The site posed a mixed chemical problem: an exposed tryptophan offered a nonpolar surface, but around it lay threonines, glutamines, histidines and positively charged side chains, all of which need polar partners or water. The target was an HTH arsR-type domain-containing protein from the TACK group of archaea. All structures and binding outcomes here came from prediction, and none was measured.

Target sequence: MTQHFAAATPLVLGISSPQHTELNQTTRANIYAYVESNPGVHFRGICEGLSLSVGMVQYHTGILAGAGFLTVYSDGKIQRFFISKRYSNRKMAIISLLRHKTAGSILKIISHKESVSHCDLAYQLGITSQGLTWQIHKLQKEGVVKESCDGLKLTYYINEQDVSTLRESIALVD

Starting binder, a 72-residue minibinder: QSREYRRRLRDHLADMSKALAEFFEDEAEDNGDGDPDGVSDEEIEEFLRFLAEQFRRYLRQLREEMERERQQ

Backbone model:
Amino acid sequence: MTQHFAAATPLVLGISSPQHTELNQTTRANIYAYVESNPGVHFRGICEGLSLSVGMVQYHTGILAGAGFLTVYSDGKIQRFFISKRYSNRKMAIISLLRHKTAGSILKIISHKESVSHCDLAYQLGITSQGLTWQIHKLQKEGVVKESCDGLKLTYYINEQDVSTLRESIALVD
Amino acid sequence: QSREYRRRLRDHLADMSKALAEFFEDEAEDNGDGDPDGVSDEEIEEFLRFLAEQFRRYLRQLREEMERERQQ
């Protein structure tokens, strides 16, 4: 019953016919709802998920971001979209990492198992030990993954400060 | 022996080649269309520097292992 809350769907009026304005507001509301349902979705993910052109998504996300309804988070070269004022910067960073194929899988496995050896992790992911070392290096630079030497085994675990945020974030992206 | 050194080195280089392929596949997937051209030059260079550092460590370890085996 309650659809397209006035606070959730900004109304940005251009000089247009009533019919053109109504289609733009509907499209903008759909983009907002899509980002709300898919936190951290990148630009192309919006285009594909809603079957909208590059130009259409660029136009409407620009308006939503300018009006303060969407936050654009930089994930390297990828821009990811979040509903404004809903997630801490750290939570946005962690959600963004979960959107990466291999890094996301690593985080989910470690979160579930609490700790995992290097060898077991590489085997489960089906990647080389060197490929895993690279991925872990990146996750350690982000501060979310730590390592421990337990006798002869190298094991990985989630930084204690990030455990609950990661768990919540996994629930959001699954 | 020299044959064992060359075999170990060859196997390691093959693994490095696989890791490079994994890097490009992963980065292309993360850009959302599977296009390797979406990987930035900066990311490629960072990966290559990392891989070179790992290779130098491997060579040092291999030389130390070969030295120990020669002394036996």
């Amino acid at each position: 019953m309650t659809q397209h809350f006035a606070a959730a769907t900004p109304l940005v009026l251009g000089i247009s016919s009533p019919q053109h304005t109504e289609l733009n507001q509907t499209t903008r509301a759909n983009i907002y709802a899509y980002v709300e349902s898919n936190p951290g979705v990148h630009f192309r993910g919006i285009c594909e998920g809603l079957s909208l052109s590059v130009g259409m998504v660029q136009y409407h996300t620009g308006i939503l971001a300018g009006a303060g309804f969407l936050t654009v988070y930089s994930d390297g070269k990828i821009q990811r979209f979040f509903i404004s004022k809903r997630y801490s910067n750290r939570k946005m960073a962690i959600i963004s990492l979960l959107r990466h194929k291999t890094a996301g899988s690593i985080l989910k496995i470690i979160s579930h198992k609490e700790s995992v050896s290097h060898c077991d992790l590489a085997y489960q992911l089906g990647i080389t030990s060197q490929g895993l070392t690279w991925q872990i290096h990146k996750l350690q630079k982000e501060g979310v993954v730590k390592e421990s030497c337990d006798g002869l085994k190298l094991t990985y675990y989630i930084n204690e400060q990030d455990v609950s945020t990661l768990r919540e974030s996994i629930a959001l992206v699954d | 022996q020299s044959r064992e050194y060359r075999r170990r080195l060859r196997d390691h280089l093959a693994d490095m080649s696989k890791a490079l392929a994994e890097f490009f596949e992963d980065e292309a997937e993360d850009n959302g269309d599977g296009d390797p051209d979406g990987v930035s030059d900066e990311e490629i260079e960072e990966f290559l520097r990392f891989l070179a550092e790992q290779f130098r460590r491997y060579l040092r370890q291999l030389r130390e292992e070969m030295e120990r085996e020669r002394q036996q």

The binder met the target with two helices and the loop between them. Its first helix ran from the target's T128 and Q130 past T102 to H100, the loop reached the target's R44 and K77, and the second helix lay against the target's W134. Each variant was built on the best design so far, called the reference, and compared with it. Replacements always refer to the binder.

The first variant combined A19G, F23H and D26A, and its predicted interaction with the target suffered badly. Originally, A19 had rested on the target's Q130, F23 had lain against W134, and D26 had hydrogen-bonded to T102 and Q135. The variant could not be placed reliably, so its new contacts were unknown. A helix-loosening glycine, a more polar ring and the missing carboxylate could each have contributed.

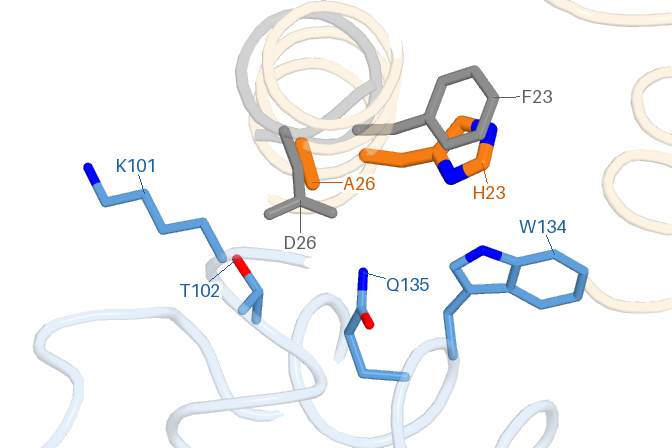
D26A and F23H near the target's K101, T102, W134 and Q135, with old side chains in gray, new ones in orange and target residues in blue. Only one of the repeated predictions is pictured each time, with dashes for its possible hydrogen bonds; a bond that most other predictions lack is treated as absent in the text.

With D15S, the predicted binding verdict was steady. The aspartate had only grazed the target's T128 and Q130, while the serine formed a hydrogen bond to Q130. An exposed bond like this may gain little over bonding to water. The starting design remained the reference.

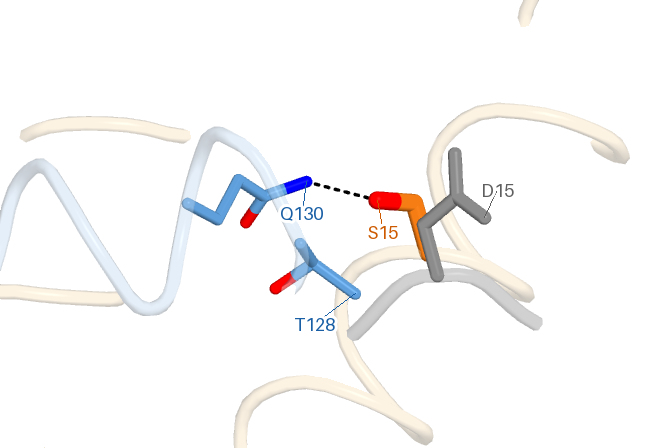
D15S beside the target's T128 and Q130.

The variant with S40E, E46I and F50W was predicted to bind about as strongly as the reference, and was not kept. In the loop, glutamate touched the target's K77 as serine had. In the second helix, tryptophan covered T133, W134 and H137 just as phenylalanine had, but I46 hardly reached W134 and gave up the salt bridge to K141. The binder's E43 also lost its bridge to K138. Either these charge pairs mattered little or the other replacements compensated.

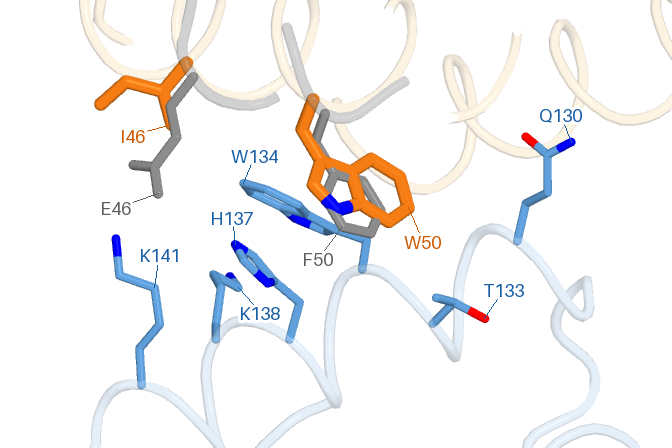
F50W and E46I with the target's T133, W134, H137, K138 and K141.

Given M16E, D26A and E43A together, affinity was expected to decrease. Position 16 stayed at the fringe of the target's Q130, and A43 had no counterpart to the salt bridge with K138. Alanine at 26, in the first helix, could make none of the hydrogen bonds to T102 and Q135. Since the K138 bridge had already vanished once without a net penalty, D26A was the likelier cause, though it was not isolated.

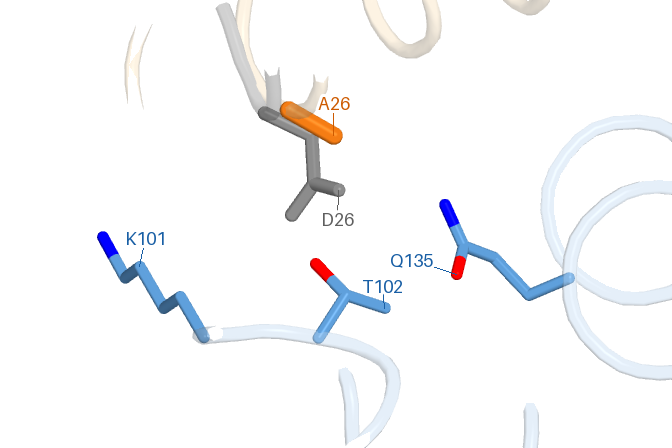
D26A facing the target's K101, T102 and Q135.

Owing to D26E alone, the modelled complex weakened. Glutamate still hydrogen-bonded to the target's T102 and Q135, but lost the bond that aspartate had made to the T102 backbone. A new bond from the binder's D33 to the target's H42 did not make up for it. The charge was unchanged, which suggested that reach mattered: a backbone group cannot move much to meet a longer side chain.

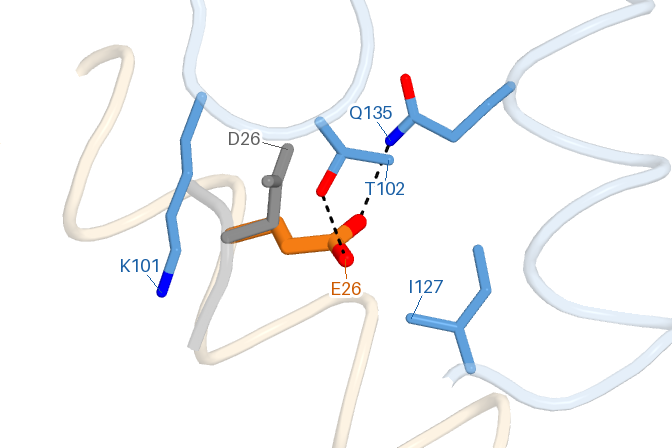
D26E among the target's K101, T102, I127 and Q135.

When A21P, D30N and D33S were combined, the predicted interaction suffered heavily. Position 21 made no lasting contact either way, but proline in mid-helix removes a backbone hydrogen bond and tends to cause a kink. Contacts along that helix did shift: A19 moved from the target's Q130 to T128, K18 left T128, and D26 lost Q135. N30 kept a hydrogen bond to H100 but traded the K101 backbone for contact with I78, and S33 lost the salt bridge to R44. A distorted helix was one plausible explanation.

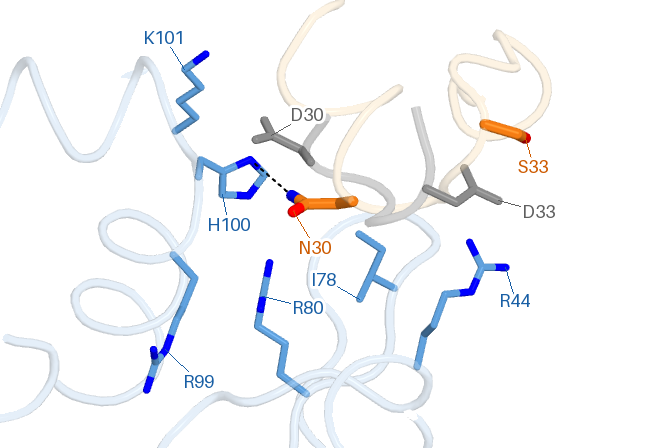
D30N and D33S near the target's R44, I78, H100 and K101.

For D30N by itself, the computed verdict was improved binding. Near the end of the first helix, asparagine still lay against the target's H100 and bonded to the K101 backbone, although the aspartate's hydrogen bond to H100 was gone. The contacts alone did not explain the gain. Possibly an amide of the same size kept the fit while being easier to strip of water than a carboxylate. D30N was carried forward in the new reference, and its presence in the previous variant showed how a useful replacement can be masked by its companions.

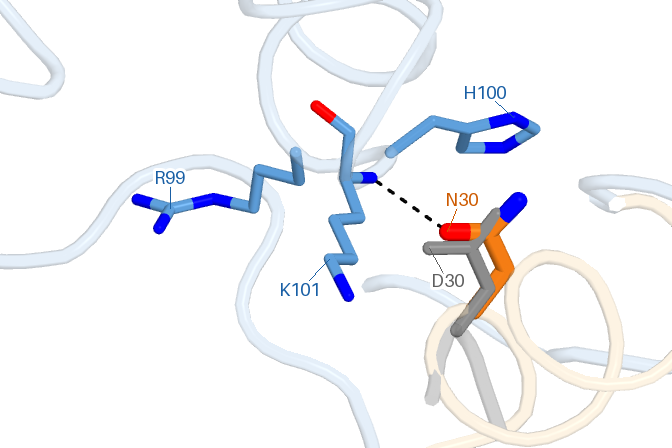
D30N beside the target's R99, H100 and K101.

Carrying G32I, S40E and F50H, the next variant was predicted to bind less strongly than this reference. The loop glycine had barely met the target, whereas isoleucine leaned on H42 and made a backbone hydrogen bond to R44. E40 kept K77, H50 kept the phenylalanine's partners, and the binder's Q54 gained T133. However, D33 no longer lay closely against R44. A branched residue may have strained the loop, but the added contacts gave no clear account of the decline.

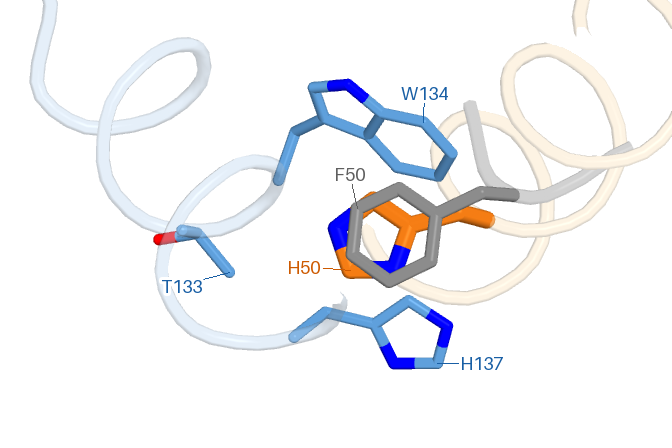
F50H against the target's T133, W134 and H137.

With H12L, E22D and F50N, affinity was expected to stay about where it was. Position 12 remained marginal to the target's Q130. The shorter D22 lost the glutamate's contact with I127 and its hydrogen bonds to T128, and N50 retained only W134. Meanwhile the binder's E43, E46 and Q54 found new contacts with W134, H137 and the Q130 backbone, respectively, and S40 left K77. This rearrangement may have offset the losses. The reference was unchanged.

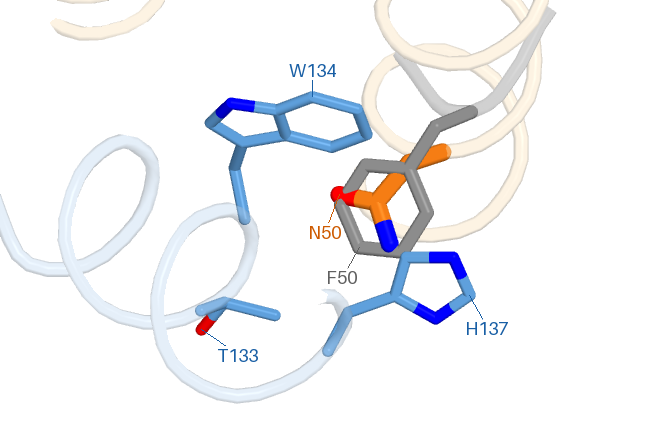
F50N next to the target's T133, W134 and H137.

Under M16T, E22N and N30S, the modelled complex weakened greatly. T16 gained a hydrogen bond to the target's Q130, and S30 kept the asparagine's contacts while adding a bond to H100. N22 lost the bonds to T128 and only brushed I127, but D22 had lost them too without a net cost. The contacts therefore left the size of the drop unexplained. All three new residues favor helices less than methionine or glutamate, so the first helix may have become less stable.

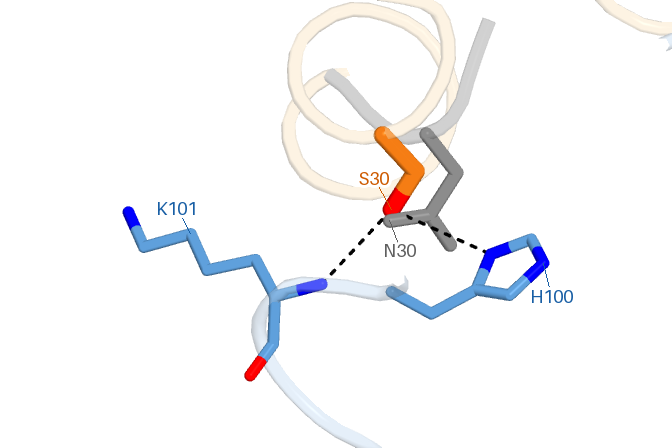
N30S with the target's H100 and K101.

The predicted interaction was essentially unaffected by F23Y, D33L and F50L, and they were not retained. Tyrosine lay on the target's W134 as phenylalanine had, and L50 kept T133, W134 and H137, so a ring seemed unnecessary at 50. L33 gave up the salt bridge but still rested on R44, whose long aliphatic stem can accept a nonpolar neighbor. Elsewhere, the binder's D37 backbone took over from S40 at K77, E43 reached W134 and E46 bonded to H137.

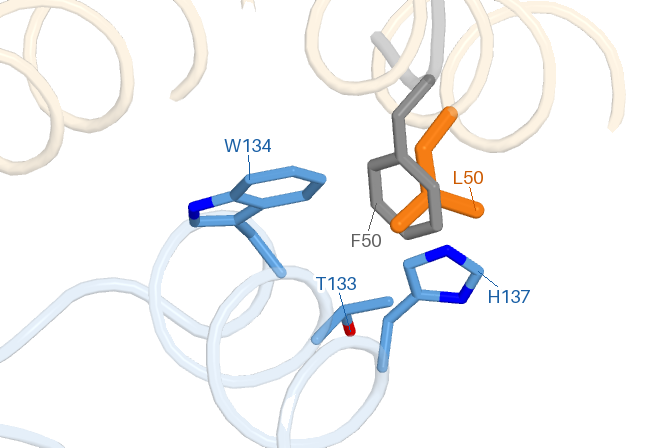
F50L on the target's T133, W134 and H137.

The computed verdict for N30L, D33A and F47L was much worsened binding. L30 touched the target's I78 and H100 and bonded to H42 through its backbone, but a leucine side chain could not supply the hydrogen bond to the K101 backbone. A33 lost R44 entirely, while L47, in the second helix, stayed on W134. The losses around the end of the first helix were the most apparent cause, although the smaller residue at 47 could have shared the blame.

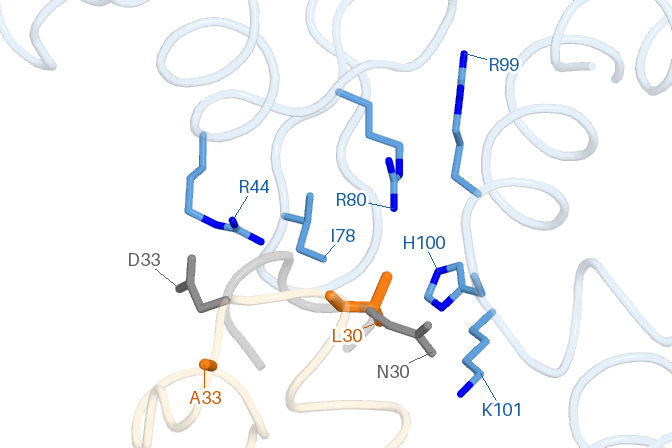
N30L and D33A near the target's R44, I78, H100 and K101.

The E29A variant was predicted to bind about as well as the reference, which stayed in place. The glutamate had lain against the target's K101 without forming a salt bridge, and alanine preserved that contact. The carboxylate apparently added little.

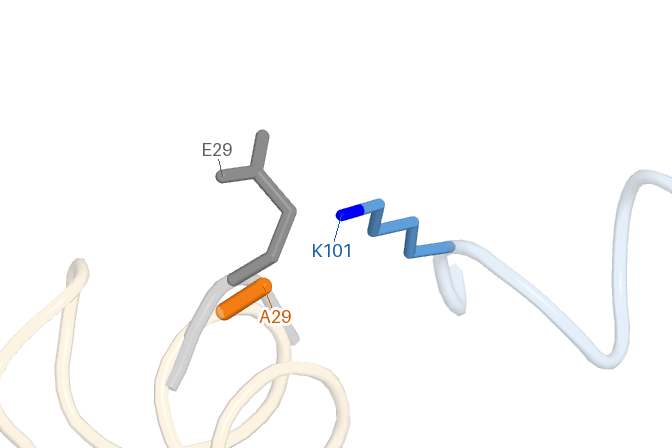
E29A beside the target's K101.

After H12D, E25P and E27Q, affinity was expected to fall sharply. D12 lost the histidine's faint contact with the target's Q130, and positions 25 and 27 had no stable contact before or after. Yet the binder's D33 lost R44 altogether, salt bridge included. A proline within the first helix may again have disturbed the placement of residues farther along the chain.

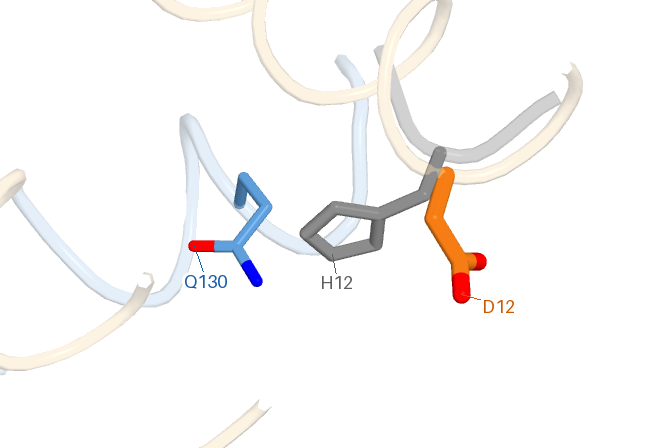
H12D near the target's Q130.

With N31L, E43D and L51M, the modelled complex strengthened, and this variant became the reference. At the end of the first helix, leucine replaced asparagine against the target's I78, giving that nonpolar residue a matching partner. In the second helix, methionine settled on Q130, which leucine had only skimmed. Position 43 had no lasting contact in either the previous reference or the variant, and S40 left K77. Better packing at 31 and 51 was a reasonable reading, but no replacement was tested alone.

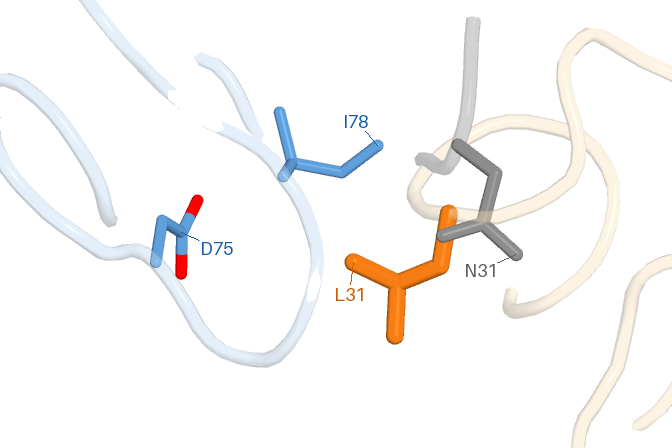
N31L beside the target's D75 and I78.

That design was the best overall. It carried D30N, N31L, E43D and L51M, had a confidently modelled interface, and was predicted to bind better than the start.

Final binder: QSREYRRRLRDHLADMSKALAEFFEDEAENLGDGDPDGVSDEDIEEFLRFMAEQFRRYLRQLREEMERERQQ

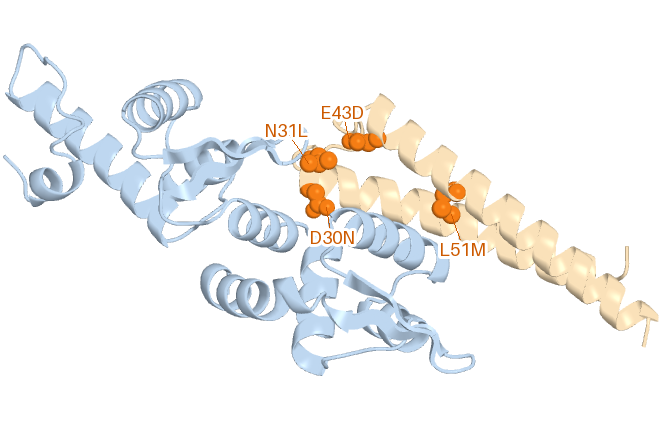
The final complex, with the target in pale blue, the binder in pale orange and the side chains that differ from the start as orange spheres.

The predictions favored an unbroken first helix presenting short polar side chains to the target's backbone. The clearest preferences, each shown by a single replacement, were aspartate over glutamate at binder position 26, facing T102 and Q135, and asparagine over aspartate at 30, facing H100 and K101. Evidence from combined replacements also favored leucine at 31 against I78, methionine at 51 against Q130, and a residue at 33 able to stay on R44, whether aspartate or leucine.

The binder's F23, F47 and F50 covered the target's W134, with tyrosine tolerated at 23 and tryptophan, leucine or even asparagine at 50, each alongside other changes. E22 bonded to T128 but was not indispensable, and positions 15 and 29 accepted smaller residues. The predictions argued against proline in the first helix, removing or lengthening the acid at 26, and combinations that left R44 without a partner. Extra hydrogen bonds to Q130 did not in themselves signal a better design.